# Antibody variants against a Pseudomonas DUF2513 protein

A phenylalanine near the C-terminus offers a large aromatic surface at one end of this site on a DUF2513 domain-containing protein from Pseudomonas. The rest is mostly helical, with many polar and charged side chains. The binder is an antibody Fv, with heavy (HC) and light (LC) chains each numbered sequentially. All structures and effects described here come from computer prediction, and none is measured.

Target: MERSPDLLASILHYCVTGTSDWTLNMSVSELYNNLSVDKQQEWPEYLVAGHVWLLADAGFIEVESNGSVIVRVTWNGYEYLDGVKKRKALLNNPFLAHG

Starting design: VH: QVQLQESGPGLVKPSETLSLTCTVSGGSIGEIDYDWGWIRQPPGKGLEWIGSIDYDGNTNYNPSLKSRVTISVDTSKNQFSLKMNSMTAADTAVYYCARLSEYYDSSGRDRLVTIFDYWGQGTLVTVSS VL: QSALTQPPSVSGAPGQRVAISCTGSSANIGAGNDVHWYQQLPRTAPKLLIYGTSRRASGVPDRFSGSQSGTSASLVITGLQPEDEADYFCQSLDYSLEARVFGTGTKVTVL

Predicted structure:
């Protein structure tokens, strides 16, 4: 099983944008069901679950003790996602990076 | 299947503003990996990129149209929109909405490149007095 | 003058090979920008066919192939079939126009 940086970013992004609260009740099933159908084929639900574990292991999210529900995004999780967003903003206008 | 559907008026008077909406189904417009764009095709002619927007509202417009174009996103309705001011007969075209997806260029540049991977069916907009 | 120029039409009999050129400049293809190809069947929306110059989109048969060299790119269809009759558009980035630009389009006719 290889890590997918895109799936890590997608999970964090959904957690950050899916609520107006600092605390979450975010299940693996909810994350999976909110992917587009072509992404659901690329990332089956067990792969989403595995990447939730990886994010928790990296200290980017906190999960409840059984590992099935995300309860918050950590400071390091926000910093990682902000870095992804900064890179995407640069790529959103490819004409600034020509050289 | 991800699906995009254009909606809006098929007839616009000269000098008026075109307003189109694209509704997305089978996926969330708020997904971080995708941009959302508009392309047009005059009848019997080629394609012209109008612009794109991401979930966060960052836009990229074709400079030839930028002064007349506004693209916006409404994540709560899973929609994005095009407004184009000062319409003329030259703006008569089929207008498409499309998803821009990324692929990783593993060449020596290590960059993300975008392509139009899903298109709406298109809506004809006629500018006529 | 279009940034990416294509022949207006090409034709071939079933089973034959056709090639569609996409001629650009140092501002687009010649800058090392990838070339993408879209197929537009009659009265339908364009559909992604080739991306990243040579990568086939999902479900595209291997009789479609793409390449680029210098300031030009090529789409090749081998084993031409009646359902390949369509308009084909190349697309790339153009740094001079600061835009995503499409080619002028090529109608493929199956004889």
């Amino acid at each position: 099983m290889e890590r997918s940086p895109d799936l890590l970013a997608s999970i964090l992004h959904y957690c950050v944008t899916g609520t107006s609260d600092w605390t979450l009740n975010m299940s693996v099933s909810e994350l999976y069901n909110n992917l587009s159908v072509d992404k659901q084929q690329e990332w089956p639900e067990y792969l989403v679950a595995g990447h939730v574990w990886l994010l928790a292991d990296a200290g980017f999210i906190e999960v409840e003790s059984n590992g099935s529900v995300i309860v918050r995004v950590t400071w390091n999780g926000y910093e990682y996602l902000d870095g992804v967003k900064k890179r995407k903003a640069l790529l959103n206008n490819p004409f600034l990076a020509h050289g | 299947q991800v699906q995009l559907q254009e909606s809006g008026p098929g007839l616009v008077k000269p000098s008026e503003t075109l307003s189109l909406t694209c509704t997305v189904s089978g996926g969330s417009i708020g997904e971080i990996d995708y941009d959302w764009g508009w392309i047009r095709q005059p009848p019997g002619k080629g394609l012209e990129w109008i612009g794109s927007i991401d979930y966060d509202g960052n836009t990229n417009y074709n400079p030839s149209l930028k002064s007349r174009v506004t693209i916006s996103v409404d994540t709560s309705k899973n929609q994005f929109s095009l407004k184009m001011n000062s319409m003329t007969a030259a703006d008569t075209a089929v207008y498409y909405c499309a998803r821009l997806s990324e692929y990783y260029d593993s060449s020596g540049r290590d960059r993300l490149v975008t392509i139009f991977d899903y298109w709406g069916q298109g809506t004809l907009v006629t500018v006529s007095s | 003058q279009s940034a990416l120029t294509q022949p207006p039409s090409v034709s071939g009999a079933p089973g034959q090979r056709v090639a569609i050129s996409c001629t650009g400049s140092s501002a687009n293809i010649g800058a090392g920008n990838d070339v993408h190809w879209y197929q537009q069947l009659p009265r339908t929306a364009p559909k992604l066919l080739i991306y990243g110059t040579s990568r086939r989109a999902s479900g595209v048969p291997d009789r479609f192939s793409g390449s680029q060299s210098g300031t030009s790119a090529s789409l090749v269809i081998t084993g031409l079939q009646p359902e390949d009759e369509a308009d084909y558009f190349c697309q790339s980035l153009d740094y001079s126009l600061e835009a995503r630009v499409f080619g002028t389009g090529t109608k493929v006719t199956v004889l």

Residues marked HC or LC are the antibody's, and all others are the target's.

## 1. HC T59V and LC Y95R

With HC T59V in CDR-H2 and LC Y95R in CDR-L3, the variant is predicted to bind about as well as the starting design, which is kept. HC Thr59 only grazes Asn92, while LC Tyr95 rests against Phe95 and His98. Neither replacement holds a contact, suggesting that this aromatic pairing is dispensable.

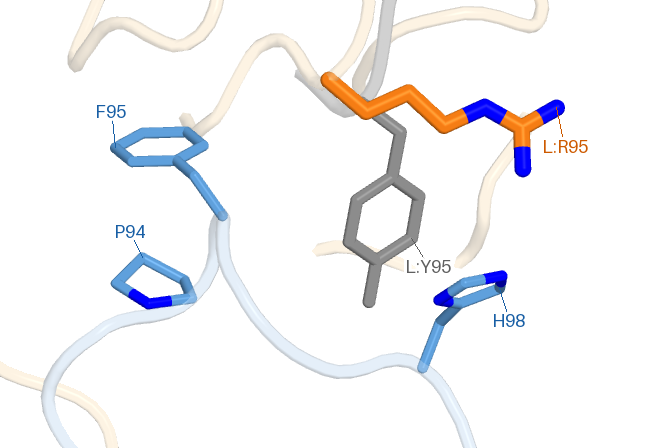
LC Y95R beside Pro94, Phe95 and His98, with the old side chain gray, the new one orange and target residues blue. Only one of the repeated predictions is pictured each time, with dashes for its possible hydrogen bonds; the discussion ignores those that don't recur across predictions.

## 2. HC D33N

The CDR-H1 swap HC D33N is predicted to bind better and becomes the best design so far. The aspartate forms salt bridges with Lys39 and Lys88 but sits close to the negative Asp6. Neutral asparagine gives up the bridges and hydrogen-bonds to Ser10. Relief from repulsion, together with the new bond, probably outweighs the loss.

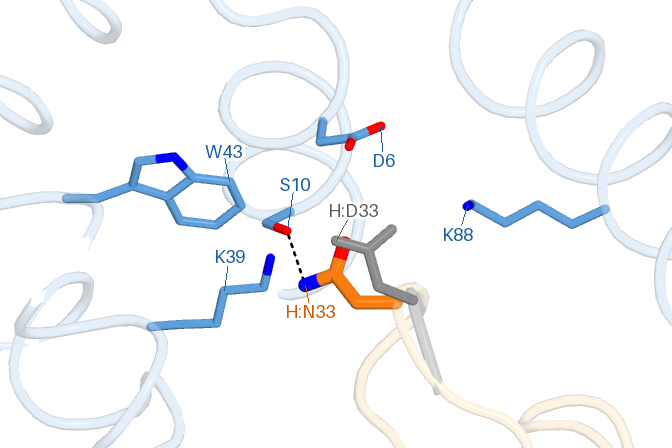
HC D33N among Asp6, Ser10, Lys39, Trp43 and Lys88.

## 3. HC R99S

Predicted binding worsens with HC R99S in CDR-H3, and the swap is dropped. The arginine forms a salt bridge with Asp38, whereas short, uncharged serine makes no lasting contact. Some CDR-H1 contacts also shift, but the missing charge pair is the likeliest cause.

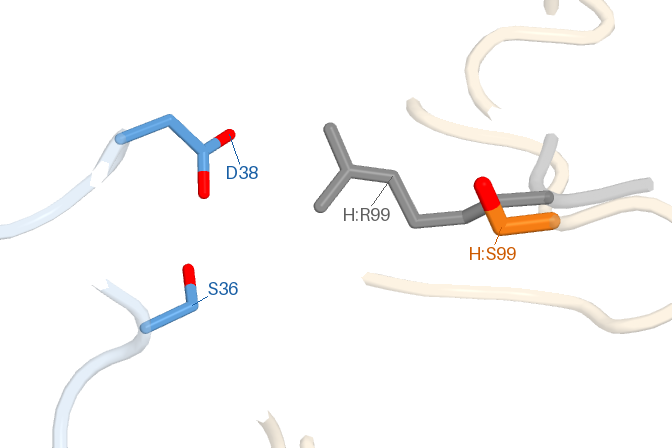
HC R99S near Ser36 and Asp38.

## 4. HC N60S

HC N60S in CDR-H2 leaves predicted binding essentially unchanged and is not adopted. The asparagine lies against Asn92 and Asn93, hydrogen-bonding to the backbone of the first and to the second. Serine loses these contacts, so they may add little, or rearranged bonds in CDR-H1 may compensate.

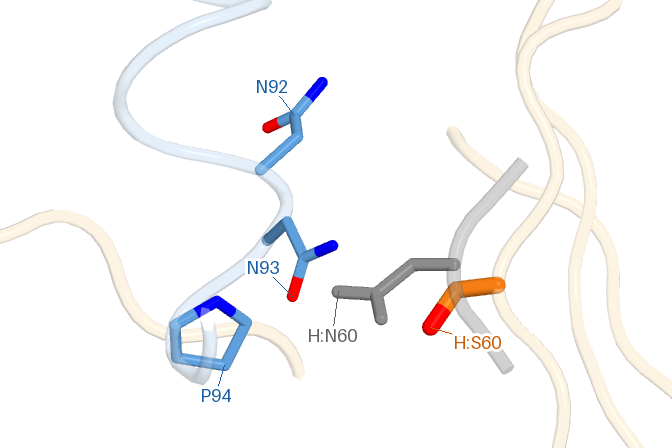
HC N60S next to Asn92, Asn93 and Pro94.

## 5. HC I32V and LC R100K

Combining HC I32V in CDR-H1 with LC R100K in CDR-L3 gives a variant predicted to bind far worse, and it is discarded. HC Ile32 nestles against Ala9, His13 and Lys88, while LC Arg100 brushes Leu91, Asn92, Pro94 and Phe95. Both swaps are conservative, yet the antibody can no longer be placed reliably. Either could be responsible.

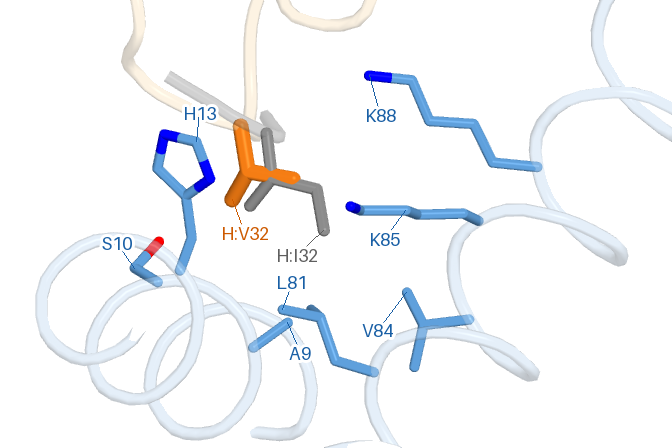
HC I32V with Ala9, Ser10, His13, Leu81, Val84, Lys85 and Lys88.

## 6. HC G27Y

HC G27Y in CDR-H1 is predicted to bind much worse and is set aside. The glycine just skims Ser36, and with tyrosine no dependable binding arrangement emerges. The ring may lack room, or the loop may need a backbone shape that glycine adopts more easily.

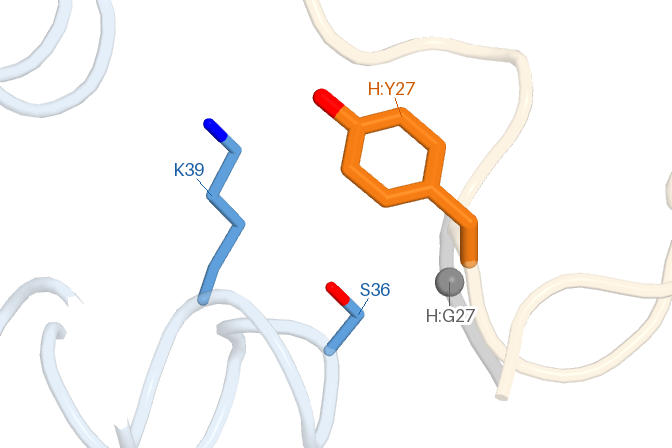
HC G27Y near Ser36 and Lys39.

## 7. HC unchanged, LC R100F

A large drop in predicted binding follows LC R100F, which is not kept. Phenylalanine might seem suited to the nearby Leu91, Pro94 and Phe95, but the modelled complex becomes uncertain. The arginine's light contacts do not explain so large an effect.

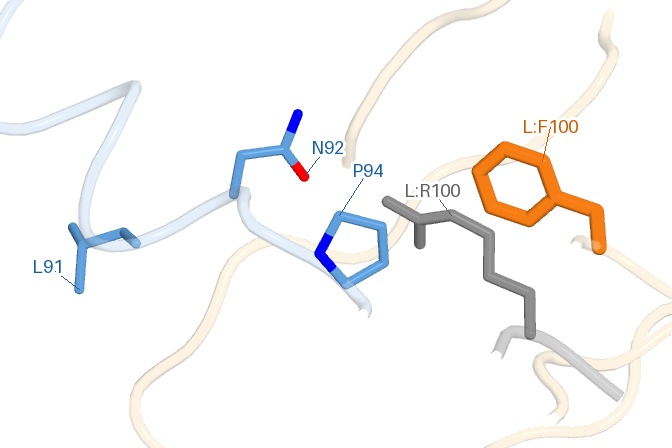
LC R100F beside Leu91, Asn92 and Pro94.

## 8. HC I32H and HC R99N

The pair HC I32H and HC R99N is predicted to bind far worse, leaving the best design so far in place. Polar histidine replaces the isoleucine against Ala9, His13 and Lys88, and asparagine cannot form a salt bridge with Asp38. The antibody's placement is unreliable, and the two effects cannot be separated.

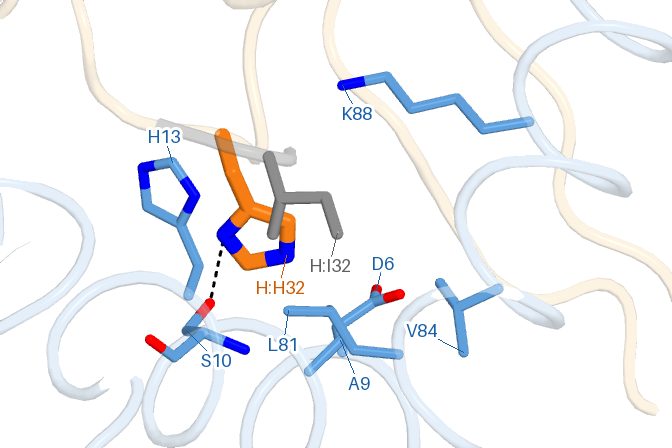
HC I32H with Asp6, Ala9, Ser10, His13, Leu81, Val84 and Lys88.

## 9. LC R100S

With LC R100S, the antibody is predicted to bind much worse, so arginine stays. Again there is no trustworthy model of the complex. Since both small polar serine and bulky phenylalanine fare badly, arginine's reach and hydrogen-bonding group may matter, either near Leu91 and Asn92 or in shaping the antibody's loops.

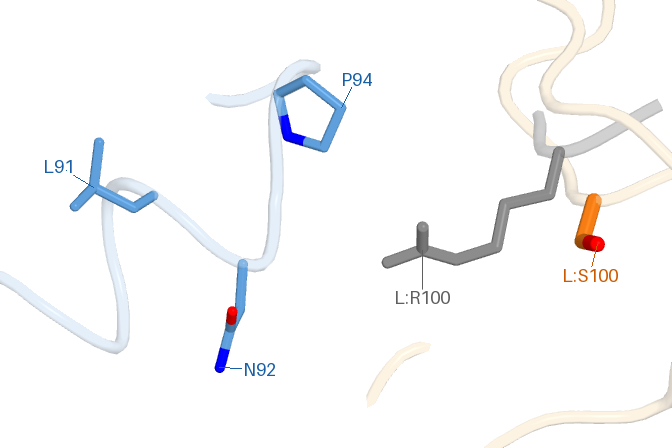
LC R100S beside Leu91, Asn92 and Pro94.

## 10. HC Y55A

HC Y55A in CDR-H2 makes no appreciable difference to predicted binding and is not carried forward. The tyrosine leans on His13 and Lys85, while alanine retains only a faint touch on His13. The ring apparently contributes little, although CDR-H1 contacts shift too.

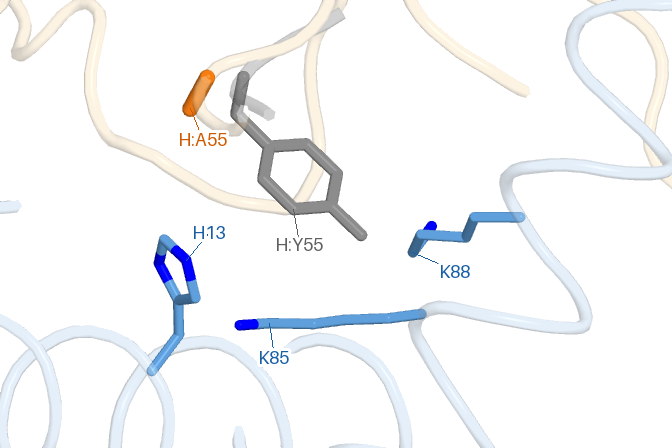
HC Y55A near His13, Lys85 and Lys88.

## 11. HC D35Y and LC E98L

Together, HC D35Y in CDR-H1 and LC E98L in CDR-L3 are predicted to bind better, and both enter the best design so far. The aspartate contacts only Asn92, whereas tyrosine covers Leu91 as well and hydrogen-bonds to the Lys88 backbone. LC Leu98 touches Phe95, as the glutamate does. HC Asn33 also gains bonds to Lys88 and the Asp6 backbone. Added nonpolar contact may help, but this variant isolates neither swap.

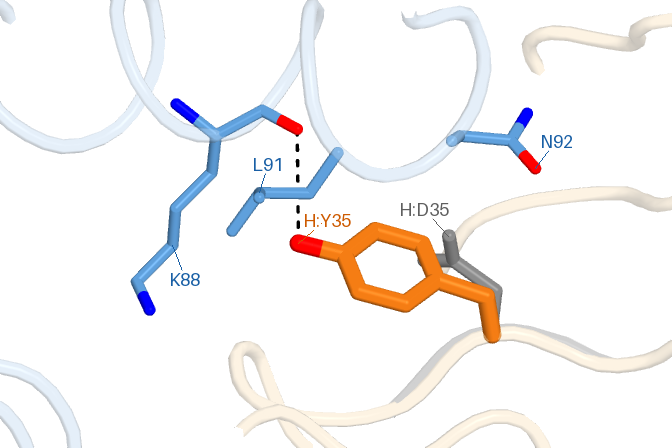
HC D35Y against Lys88, Leu91 and Asn92.

## 12. HC G30Y and HC L112F

Predicted binding improves with HC G30Y in CDR-H1 plus HC L112F in CDR-H3, and both are carried forward. HC Tyr30 preserves the glycine's backbone hydrogen bond to His13 and lays its ring against His13 and Thr17. HC Phe112 keeps the leucine's contact with Leu91 and reaches Arg87. Both rings plausibly bury more helical surface, though their separate contributions are unknown.

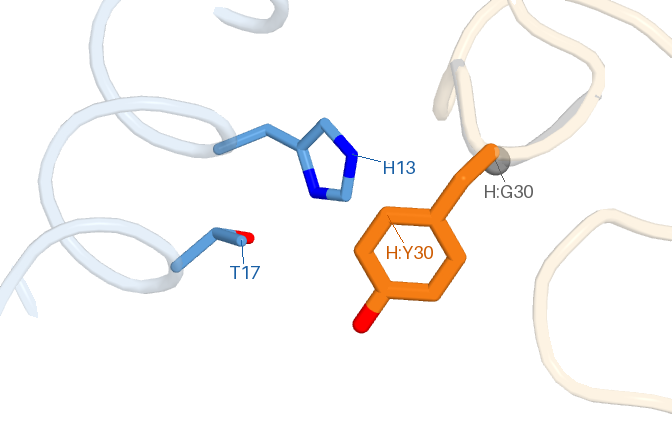
HC G30Y beside His13 and Thr17.

## 13. HC N60L

HC N60L is predicted to bind worse, and the asparagine remains. Leucine contacts Asn93 and Phe95 but gives up the bond to the Asn92 backbone. LC Arg100, which bonds to the backbone of Leu91 and Asn92 in the best design so far, loses those bonds too. Because serine is tolerated here in an earlier design, disruption by a bulky nonpolar group is likelier than a need for asparagine itself.

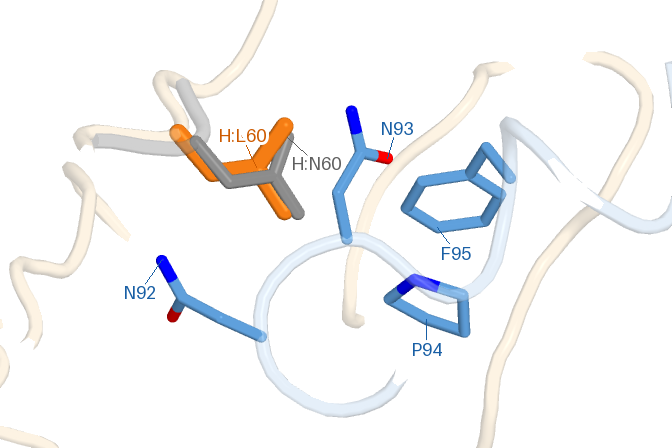
HC N60L with Asn92, Asn93, Pro94 and Phe95.

## 14. HC Y34D

The variant carrying HC Y34D in CDR-H1 is predicted to bind better and takes over as the best design so far. The tyrosine's hydrogen bond to Ser36 gives way to a glancing contact between aspartate and Lys39. That lysine now also lies near the positive HC Arg99. A negative charge may suit this spot, though the contacts alone are weak evidence.

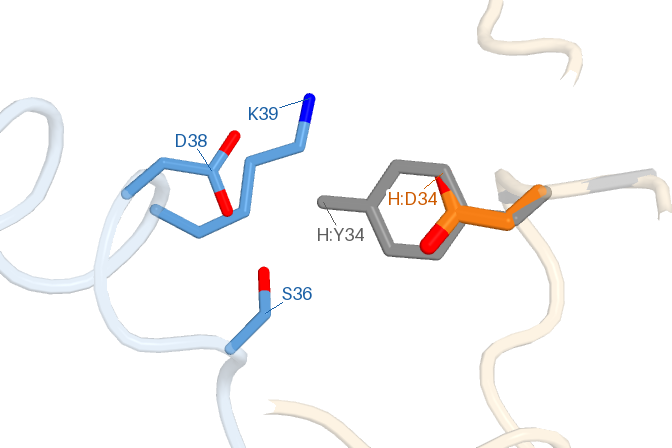
HC Y34D near Ser36, Asp38 and Lys39.

## 15. HC R111D

Reversing a CDR-H3 charge with HC R111D improves predicted binding, and the swap is kept. Neither side chain has a stable contact with the target. Elsewhere, HC Gln1 gains a hydrogen bond to Gln41, HC Tyr30 reaches Tyr14, and the HC Gly26 backbone bond moves from Val37 to Asp38, while HC Glu31 and HC Ile32 lose contacts. The effect is presumably indirect, through loop shape or overall charge.

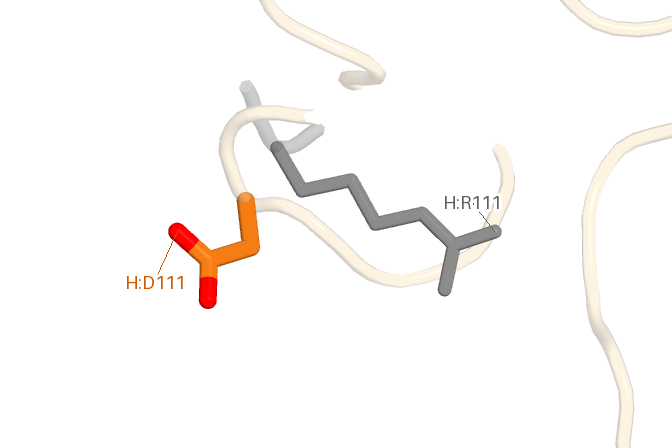
HC R111D, with no target residue close enough to be drawn.

## 16. LC L98E

Restoring glutamate with LC L98E is predicted to bind about the same, so leucine stays. Both side chains rest against Phe95. This tolerance suggests that HC D35Y supplies most of the gain in variant 11.

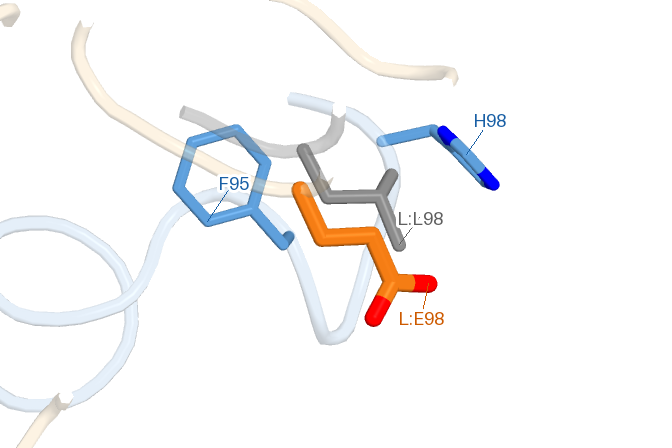
LC L98E beside Phe95 and His98.

## 17. HC Y35F

Predicted binding holds level with HC Y35F, and tyrosine is retained. Phenylalanine loses the hydrogen bond to the Lys88 backbone but lies against Lys88, Leu91 and Asn92. The ring therefore seems to matter more than the hydroxyl.

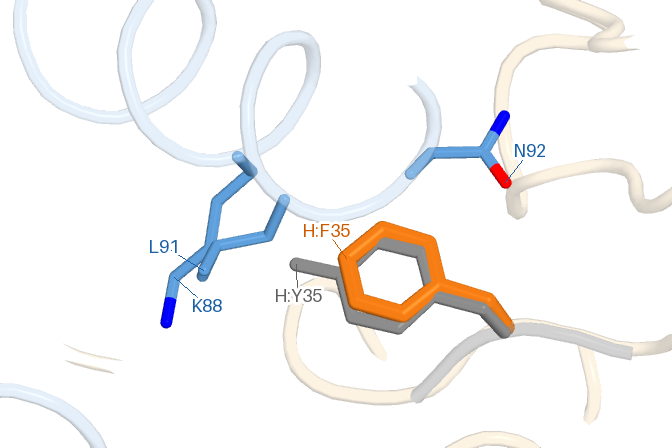
HC Y35F against Lys88, Leu91 and Asn92.

## The best design and what the target favors

Variant 15 is the best overall and is predicted to bind far better than the start, with a confidently modelled interface. It carries HC G30Y, D33N, Y34D, D35Y, R111D and L112F, plus LC E98L.

Final design: VH: QVQLQESGPGLVKPSETLSLTCTVSGGSIYEINDYWGWIRQPPGKGLEWIGSIDYDGNTNYNPSLKSRVTISVDTSKNQFSLKMNSMTAADTAVYYCARLSEYYDSSGRDDFVTIFDYWGQGTLVTVSS VL: QSALTQPPSVSGAPGQRVAISCTGSSANIGAGNDVHWYQQLPRTAPKLLIYGTSRRASGVPDRFSGSQSGTSASLVITGLQPEDEADYFCQSLDYSLLARVFGTGTKVTVL

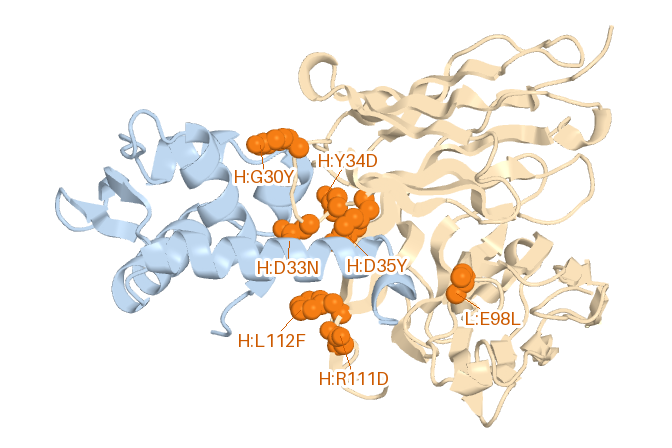
The whole final complex, with the target pale blue, the binder pale orange and side chains that differ from the start as orange spheres.

The predictions favor an interface built around CDR-H1, with an aromatic ring at HC 35 over Leu91 and Asn92. Rings at HC 30, against His13 and Thr17, and HC 112, against Leu91, are favored as a pair. HC Ile32 is prudent to keep against Ala9 and His13, although it is never changed alone.

Charges need careful placement. The models prefer neutral asparagine at HC 33 near Asp6, arginine at HC 99 opposite Asp38, and aspartate at HC 34, which forms a salt bridge with Lys39 in the final model. Aspartate is also preferred to arginine at HC 111, away from direct contact.

HC 55, LC 95 and LC 98 appear tolerant. The predictions argue against bulk at HC 27, a large nonpolar side chain at HC 60, and replacing LC Arg100, which in the final model hydrogen-bonds to the backbone of Leu91 and Asn92.